User: The target is the HNS binding protein from Caudoviricetes.

Target sequence: MAITKRIRVSFDLKMVVSSKEEETMCRQLAEMTKAYAEGEKLDGLQLALVKTAIESGPESALEIAVKKTIKEELVDAFGDDQFGVSNLRFEVKQ

Starting antibody Fv, with heavy (HC) and light (LC) chains each numbered sequentially: VH: EVQLQQSGAELVKPGASVKISCKASGYTSQFSKDNWVKQSRGKSLEWIGYIKPGYGYANYNQRFKGKATLTVDKSSSTAYIQLNSLTSEDSAVYYCARDEFSFSYSMAYWGQGTSVTVSS VL: DIVMTQTTSSLSASLGDRVTISCRASQDIDIELNWYQQKPDGTVKLLLYYASRLQSGVPSRFSGSGSGTDYSLTISNLEPEDIATYYCQQFYKRVLTFGGGTKLEIK

Structure prediction before any mutation:
């Protein structure tokens, strides 16, 4: 008989973004913002990034990108048949 | 500017293994992903998987699990693909390709390709 | 997996012509699509990302359009260097998939 357990885990992560990485992210964000202003079509992620940058500044938009990256890595690390991951939630601390 | 240089062509016997290298020059970020792509003669491109050079995590196309193993050597900025239990169906050109950020998976930089020929 | 279909496997056109290459996804991919050029020598280059955005260094005679499941690459004013095979690729799901390719030949 198989046993299944649901476990909730919380922990803090530190991620250091280099100056060059930040420059690349900012350049990509500027390109998305220009596309938005020119009426080009954006996907859901791009639209969220651009709207957040306009409303709350580019640093807030970059936090969305960081959360997406970490989510992808956690899903990759834990997402197999015997060790599933669900209900991932993130909070960026200032 | 990122440039990717792959190791040379391989002629191998069925059942053998082969390891192809992809050396990156230029900048590498923690967001970079090194992709591997297969192309059999006269066929389309087929995505094998990627590996993150900073963390060493690989994400595979399920079709290639057990066939391909992706690794990195961070100190030499070199990614590797190892192909096991080779058959004639593995004869193809293998490309490495790098994207620089996770937004679009657009492979902006490509290696020159490495031909693998499996013959008896 | 998302199947990407390029129904036209080869095209023949004259220098200076305008050519359109089609790509269809098996589901809505929300413009999460890239276009690549593979020259006869095997060299591969990114042309467009997010369906319509031009990669740096790519001539403006290349353009892209589409949404949902239907996408296209347009090459205006064909030049001899445009002899190549063109592939679409989706990134809507992490198992990346390519179309079958469209080989462009110039008469």
């Amino acid at each position: 008989m198989a046993i299944t357990k649901r476990i909730r885990v919380s922990f803090d992560l530190k991620m250091v973004v280099s100056s060059k990485e930040e420059e690349t992210m900012c350049r990509q964000l500027a390109e998305m913002t220009k596309a938005y202003a020119e009426g080009e079509k954006l996907d859901g992620l791009q639209l969220a990034l651009v709207k957040t940058a306009i409303e709350s500044g580019p640093e807030s938009a970059l936090e969305i990108a960081v959360k997406k990256t970490i989510k992808e890595e956690l899903v990759d690390a834990f997402g197999d048949d015997q060790f599933g991951v669900s209900n991932l939630r993130f909070e960026v601390k200032q | 500017e990122v440039q990717l240089q792959q190791s040379g062509a391989e002629l191998v016997k069925p059942g053998a293994s082969v390891k192809i290298s992809c050396k990156a020059s230029g900048y590498t970020s923690q967001f970079s992903k090194d992709n591997w792509v297969k192309q059999s003669r006269g066929k389309s491109l087929e995505w094998i998987g990627y590996i993150k050079p900073g963390y060493g995590y690989a994400n595979y196309n399920q079709r290639f699990k057990g066939k391909a193993t992706l690794t990195v050597d961070k100190s030499s900025s070199t990614a590797y693909i190892q192909l096991n239990s080779l058959t004639s169906e593995d004869s193809a050109v293998y490309y490495c390709a790098r994207d620089e950020f996770s937004f679009s998976y657009s492979m902006a930089y490509w290696g020159q390709g490495t031909s693998v020929t499996v013959s008896s | 997996d998302i199947v990407m279909t390029q129904t036209t496997s080869s095209l023949s056109a004259s220098l200076g012509d305008r050519v359109t290459i089609s790509c269809r996804a098996s589901q809505d991919i929300d413009i999460e699509l890239n276009w690549y050029q593979q020259k006869p020598d095997g060299t591969v280059k990114l042309l467009l990302y997010y369906a319509s955005r031009l990669q740096s260094g790519v001539p403006s005679r290349f353009s892209g359009s589409g949404s949902g499941t239907d996408y296209s690459l347009t090459i205006s004013n064909l030049e001899p260097e445009d002899i190549a095979t063109y592939y679409c690729q989706q990134f809507y799901k992490r198992v990346l998939t390519f179309g079958g390719g469209t080989k462009l030949e110039i008469k």

Model: Nothing here is measured; every structure and every effect on binding is a model's prediction.

User: The first step pairs HC S102Y with LC R94I. Is the effect on affinity enhancing, neutral or detrimental?

Model: Neutral, as predicted, so the starting design remains the reference, the best so far on which each step builds. HC Ser102 has no stable contact, whereas the tyrosine lies against target Glu21, Thr24 and Met25 and hydrogen-bonds through its backbone to Gln28. LC Ile94 gives up the arginine's salt bridge to target Asp76. Gain and loss may cancel.

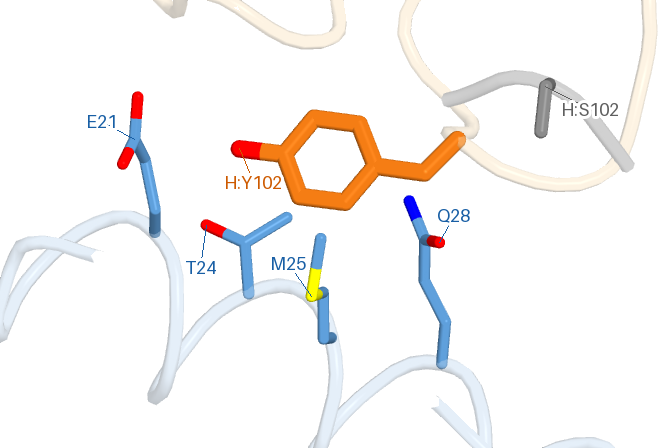
HC S102Y by target Glu21, Thr24, Met25 and Gln28, with the old binder overlaid on the new pose (old side chain gray, new orange, target blue). Throughout, dashed lines are the polar contacts of just the one model drawn; a bond that most other predictions lack is treated as absent in the text.

User: Does HC F103H hurt binding?

Model: Yes, it hurts predicted binding and is dropped. HC Phe103, in CDR-H3, nestles among target Met32, Leu45, Leu49 and Ala65. The variant cannot be placed reliably, so its contacts are unknown, but a smaller, more polar ring probably suits this hydrophobic patch poorly.

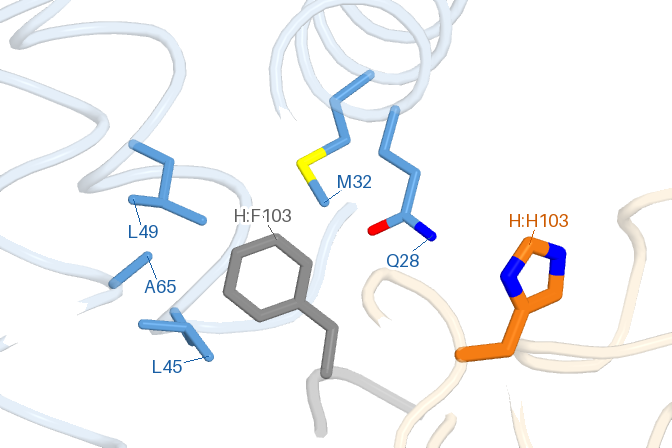
HC F103H overlaid on the reference pose, by target Met32, Leu45, Leu49 and Ala65.

User: Is HC Y27R likely to make the binder stickier?

Model: No, predicted binding is about the same, and the reference stands. In CDR-H1, both residues rest against target Lys20. Arginine brings a like charge close to that lysine, apparently at little net cost.

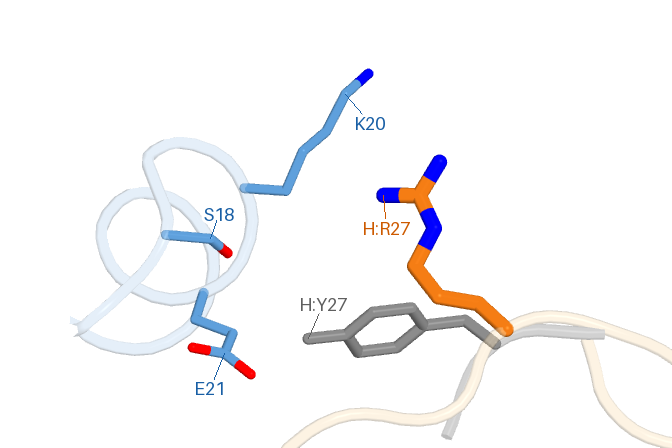
HC Y27R by target Ser18, Lys20 and Glu21.

User: Characterise the effect of HC Y55R on binding.

Model: Favourable: predicted binding improves greatly, and this becomes the reference. HC Tyr55, in CDR-H2, only grazes target Glu73, while arginine forms a salt bridge with it. HC Lys33 and HC Lys52 also gain salt bridges to target Glu72. A long, positive side chain seems well matched to this acidic helix.

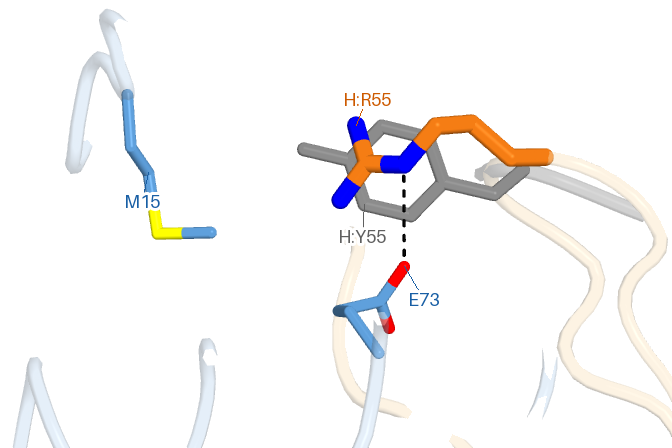
HC Y55R by target Met15 and Glu73.

User: Does HC R55K with LC D30Y reduce the binder's hold on the target?

Model: Yes, the modelled hold is much reduced, and neither edit is kept. HC Lys55 touches target Glu73 but lacks the arginine's salt bridge, despite its charge. In CDR-L1, LC Asp30 sits against target Asp43 and hydrogen-bonds to the Gly44 backbone, whereas tyrosine merely brushes Asp43. Either loss could be responsible.

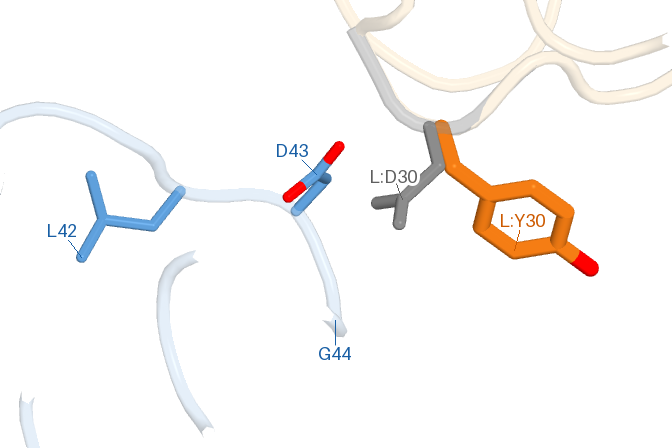
LC D30Y by target Leu42, Asp43 and Gly44.

User: Classify LC R53F: enhancing, neutral or detrimental?

Model: Detrimental to predicted affinity, so arginine stays. LC Arg53, in CDR-L2, makes a salt bridge to target Glu40 and hydrogen bonds to Gln46 and the Lys41 backbone. Phenylalanine trades these for nonpolar contact with target Ala35 and Leu42, which seems too little compensation.

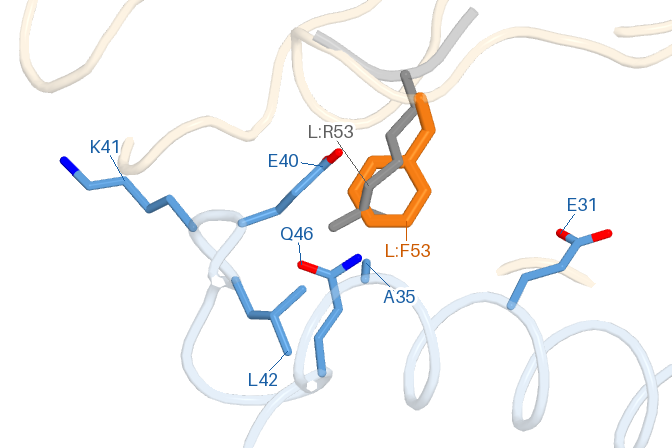
LC R53F by target Ala35, Glu40, Lys41, Leu42 and Gln46.

User: Does HC K52Y hurt binding?

Model: Yes, computed binding is weaker, and the reference is unchanged. From CDR-H2, HC Lys52 forms salt bridges with target Glu72, Glu73 and Asp76. Tyrosine still touches the latter two and hydrogen-bonds to Asp76, but carries no charge. The bridge from HC Lys33 to target Glu72 also goes. Charge pairing appears to matter more here than ring packing.

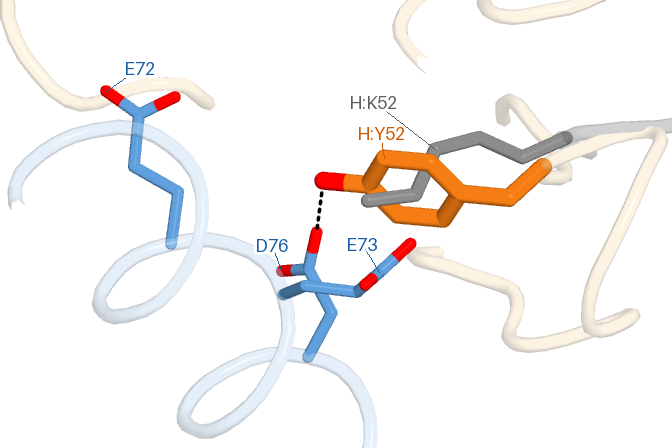
HC K52Y by target Glu72, Glu73 and Asp76.

User: Are LC I31D and LC R94V together likely to make the binder stickier?

Model: No, it is predicted to be far less sticky, and both are discarded. In the reference, LC Ile31 lies along target Lys41, Leu42 and Asp43, while LC Arg94 touches target Val75 and pairs with Asp76. The variant has no trustworthy pose. Valine cannot form that salt bridge, and aspartate might be repelled by target Asp43, but this step cannot separate the effects.

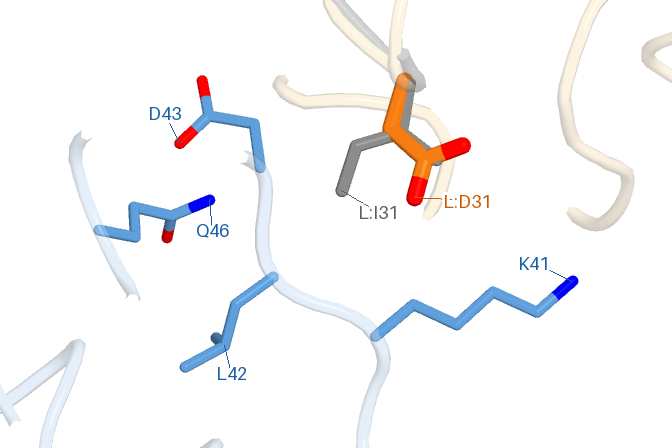
LC I31D overlaid on the reference pose, by target Lys41, Leu42, Asp43 and Gln46.

User: How would you characterise HC R55E?

Model: Unfavourable: predicted binding suffers badly, so HC Arg55 stays. The salt bridge to target Glu73 disappears, and glutamate finds no lasting partner. The acidic helix probably repels it.

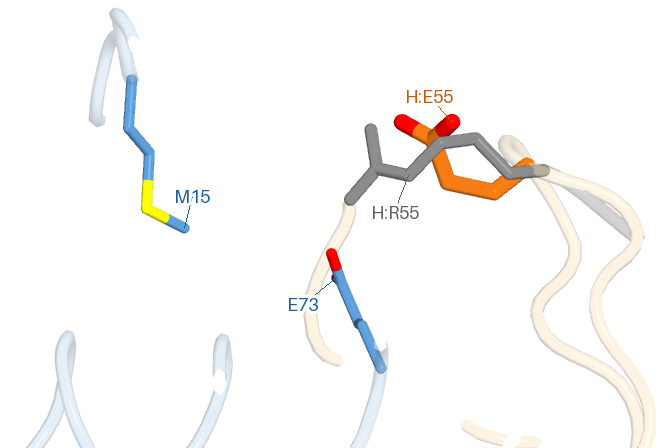
HC R55E by target Met15 and Glu73.

User: Do HC Y50H and LC R53Q together loosen the binder's hold?

Model: Yes, the expected hold is far weaker, and the pair is dropped. HC Tyr50 presses against target Asp76 and hydrogen-bonds to it, while histidine hardly reaches it. LC Gln53 only skims target Glu40 and Gln46, without the arginine's salt bridge or hydrogen bonds. Both shorter side chains lose polar contacts, so neither can be singled out.

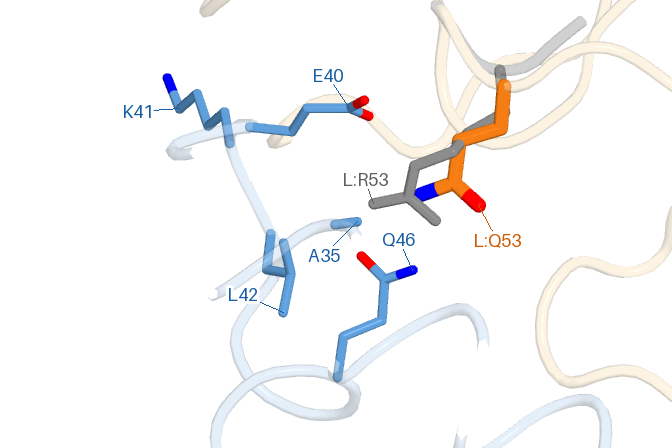
LC R53Q by target Glu40, Lys41 and Gln46.

User: Is HC N59Q enhancing, neutral or detrimental?

Model: Detrimental in the prediction, so asparagine stays. Either amide at this CDR-H2 position makes only glancing contact with target Asp76, which does not explain the result. Elsewhere, packing is lost between HC Tyr50 and target Asp76 and between HC Tyr105 and target Glu72, so the effect may be indirect.

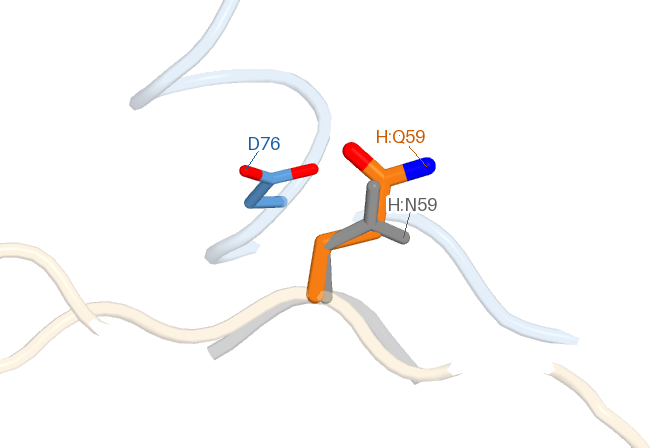
HC N59Q by target Asp76.

User: Does LC I31E hurt binding?

Model: Yes, predicted binding falls sharply, and the reference stands. LC Ile31 rests on the target loop from Lys41 to Asp43, and the glutamate variant cannot be positioned with confidence. As with aspartate earlier, a plausible cause is swapping a nonpolar contact for a negative charge near target Asp43. This time no second edit clouds the result.

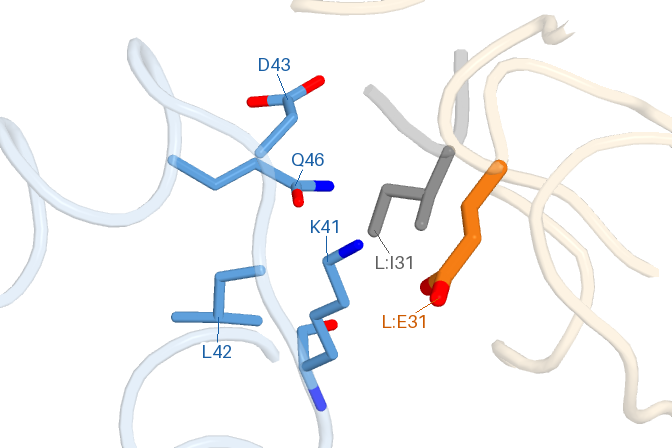
LC I31E overlaid on the reference pose, by target Lys41, Leu42, Asp43 and Gln46.

User: Is LC R53K likely to make the binder stickier?

Model: No, modelled binding is essentially unchanged, and the reference keeps arginine. Lysine preserves the salt bridge to target Glu40 but loses the hydrogen bonds to Gln46 and the Lys41 backbone. Taken with the phenylalanine and glutamine variants, this suggests that positive charge is what counts here.

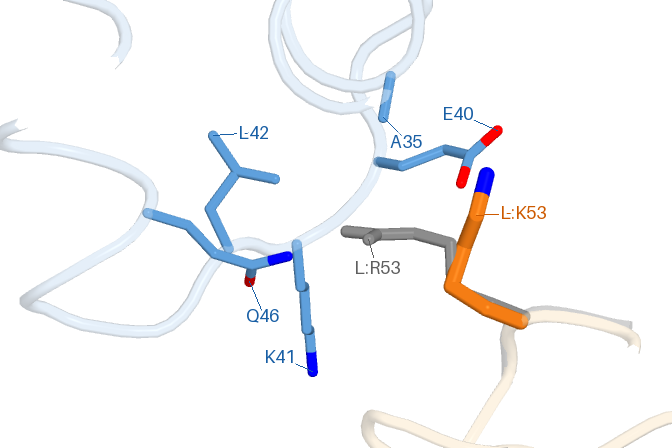
LC R53K by target Glu40, Lys41 and Gln46.

User: Characterise the effect of HC Q30T.

Model: Unfavourable: computed binding suffers greatly, so glutamine stays. In CDR-H1, both residues hydrogen-bond to target Glu21 through side chain and backbone. Only HC Gln30 also packs against that glutamate and bonds to the backbone of target Val16. The branched threonine is probably too short to span the gap.

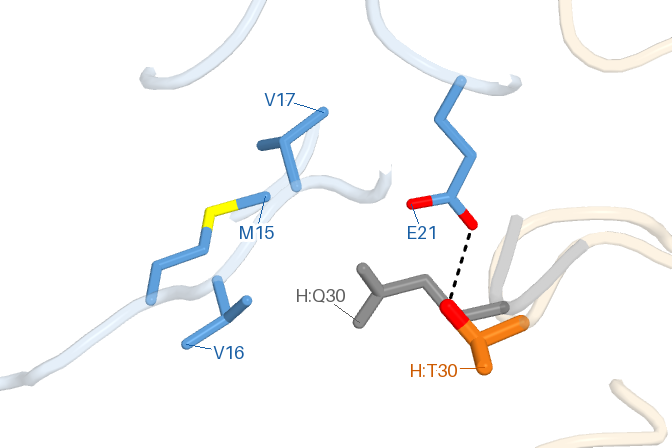
HC Q30T by target Met15, Val16, Val17 and Glu21.

User: Do HC Y27F and HC S29L together reduce the binder's hold?

Model: No, the predicted hold becomes firmer, and this becomes the reference. HC Phe27 keeps the tyrosine's contact with target Lys20. HC Ser29 touches only target Glu21, whereas leucine covers Lys20 too, plausibly lying along the nonpolar stems of these charged residues. HC Phe31 and HC Tyr57 gain contact with target Glu73, though the former leaves Met25. Neither edit is tried alone, so the credit belongs to the pair.

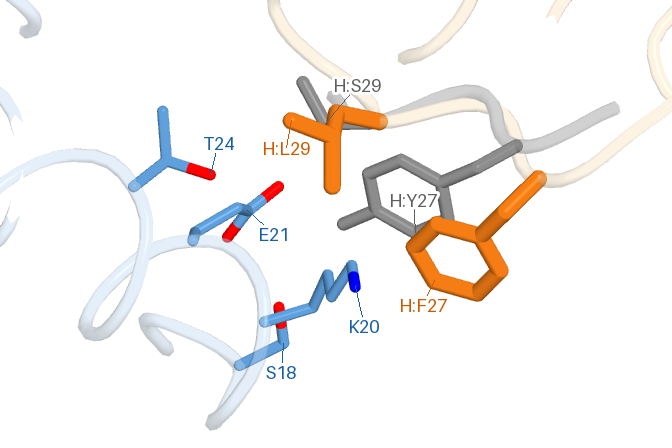
HC Y27F and HC S29L by target Ser18, Lys20, Glu21 and Thr24.

User: Which design is best overall?

Model: The one carrying HC Y27F, HC S29L and HC Y55R. It is predicted to bind far better than the starting design, with a confidently modelled interface.

Final sequence: VH: EVQLQQSGAELVKPGASVKISCKASGFTLQFSKDNWVKQSRGKSLEWIGYIKPGRGYANYNQRFKGKATLTVDKSSSTAYIQLNSLTSEDSAVYYCARDEFSFSYSMAYWGQGTSVTVSS VL: DIVMTQTTSSLSASLGDRVTISCRASQDIDIELNWYQQKPDGTVKLLLYYASRLQSGVPSRFSGSGSGTDYSLTISNLEPEDIATYYCQQFYKRVLTFGGGTKLEIK

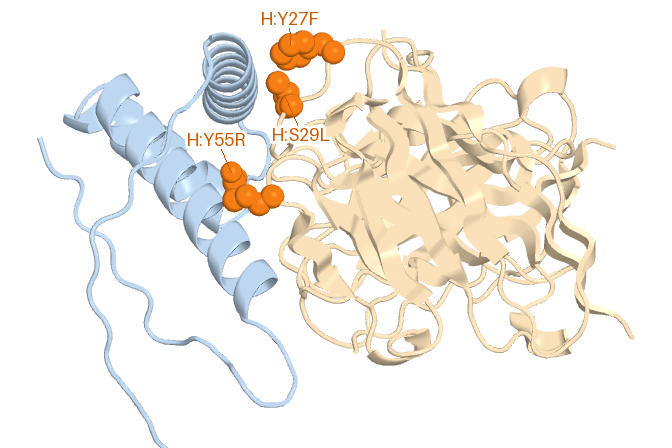
The final complex, with the target pale blue, the binder pale orange and the side chains that differ from the start as orange spheres.

User: What does this target want from a binder?

Model: The predictions favour positive charge facing target Glu72, Glu73 and Asp76, especially from HC Arg55 and HC Lys52. HC Lys33, HC Tyr50 and LC Arg94 also engage this helix, though their contributions are not isolated. Opposite target Glu40, LC position 53 takes arginine or lysine about equally well.

They also favour nonpolar packing: HC Phe103 in the hydrophobic patch around target Leu45 and Ala65, LC Ile31 on the target's Lys41 to Asp43 loop, and HC Phe27 with HC Leu29 by target Lys20 and Glu21. HC Gln30 supplies an amide long enough to reach the target's Val16 backbone.

They argue against acidic residues at HC 55 or LC 31, aromatic rings replacing the charges at HC 52 or LC 53, histidine at HC 103, threonine at HC 30 and, for less clear reasons, glutamine at HC 59.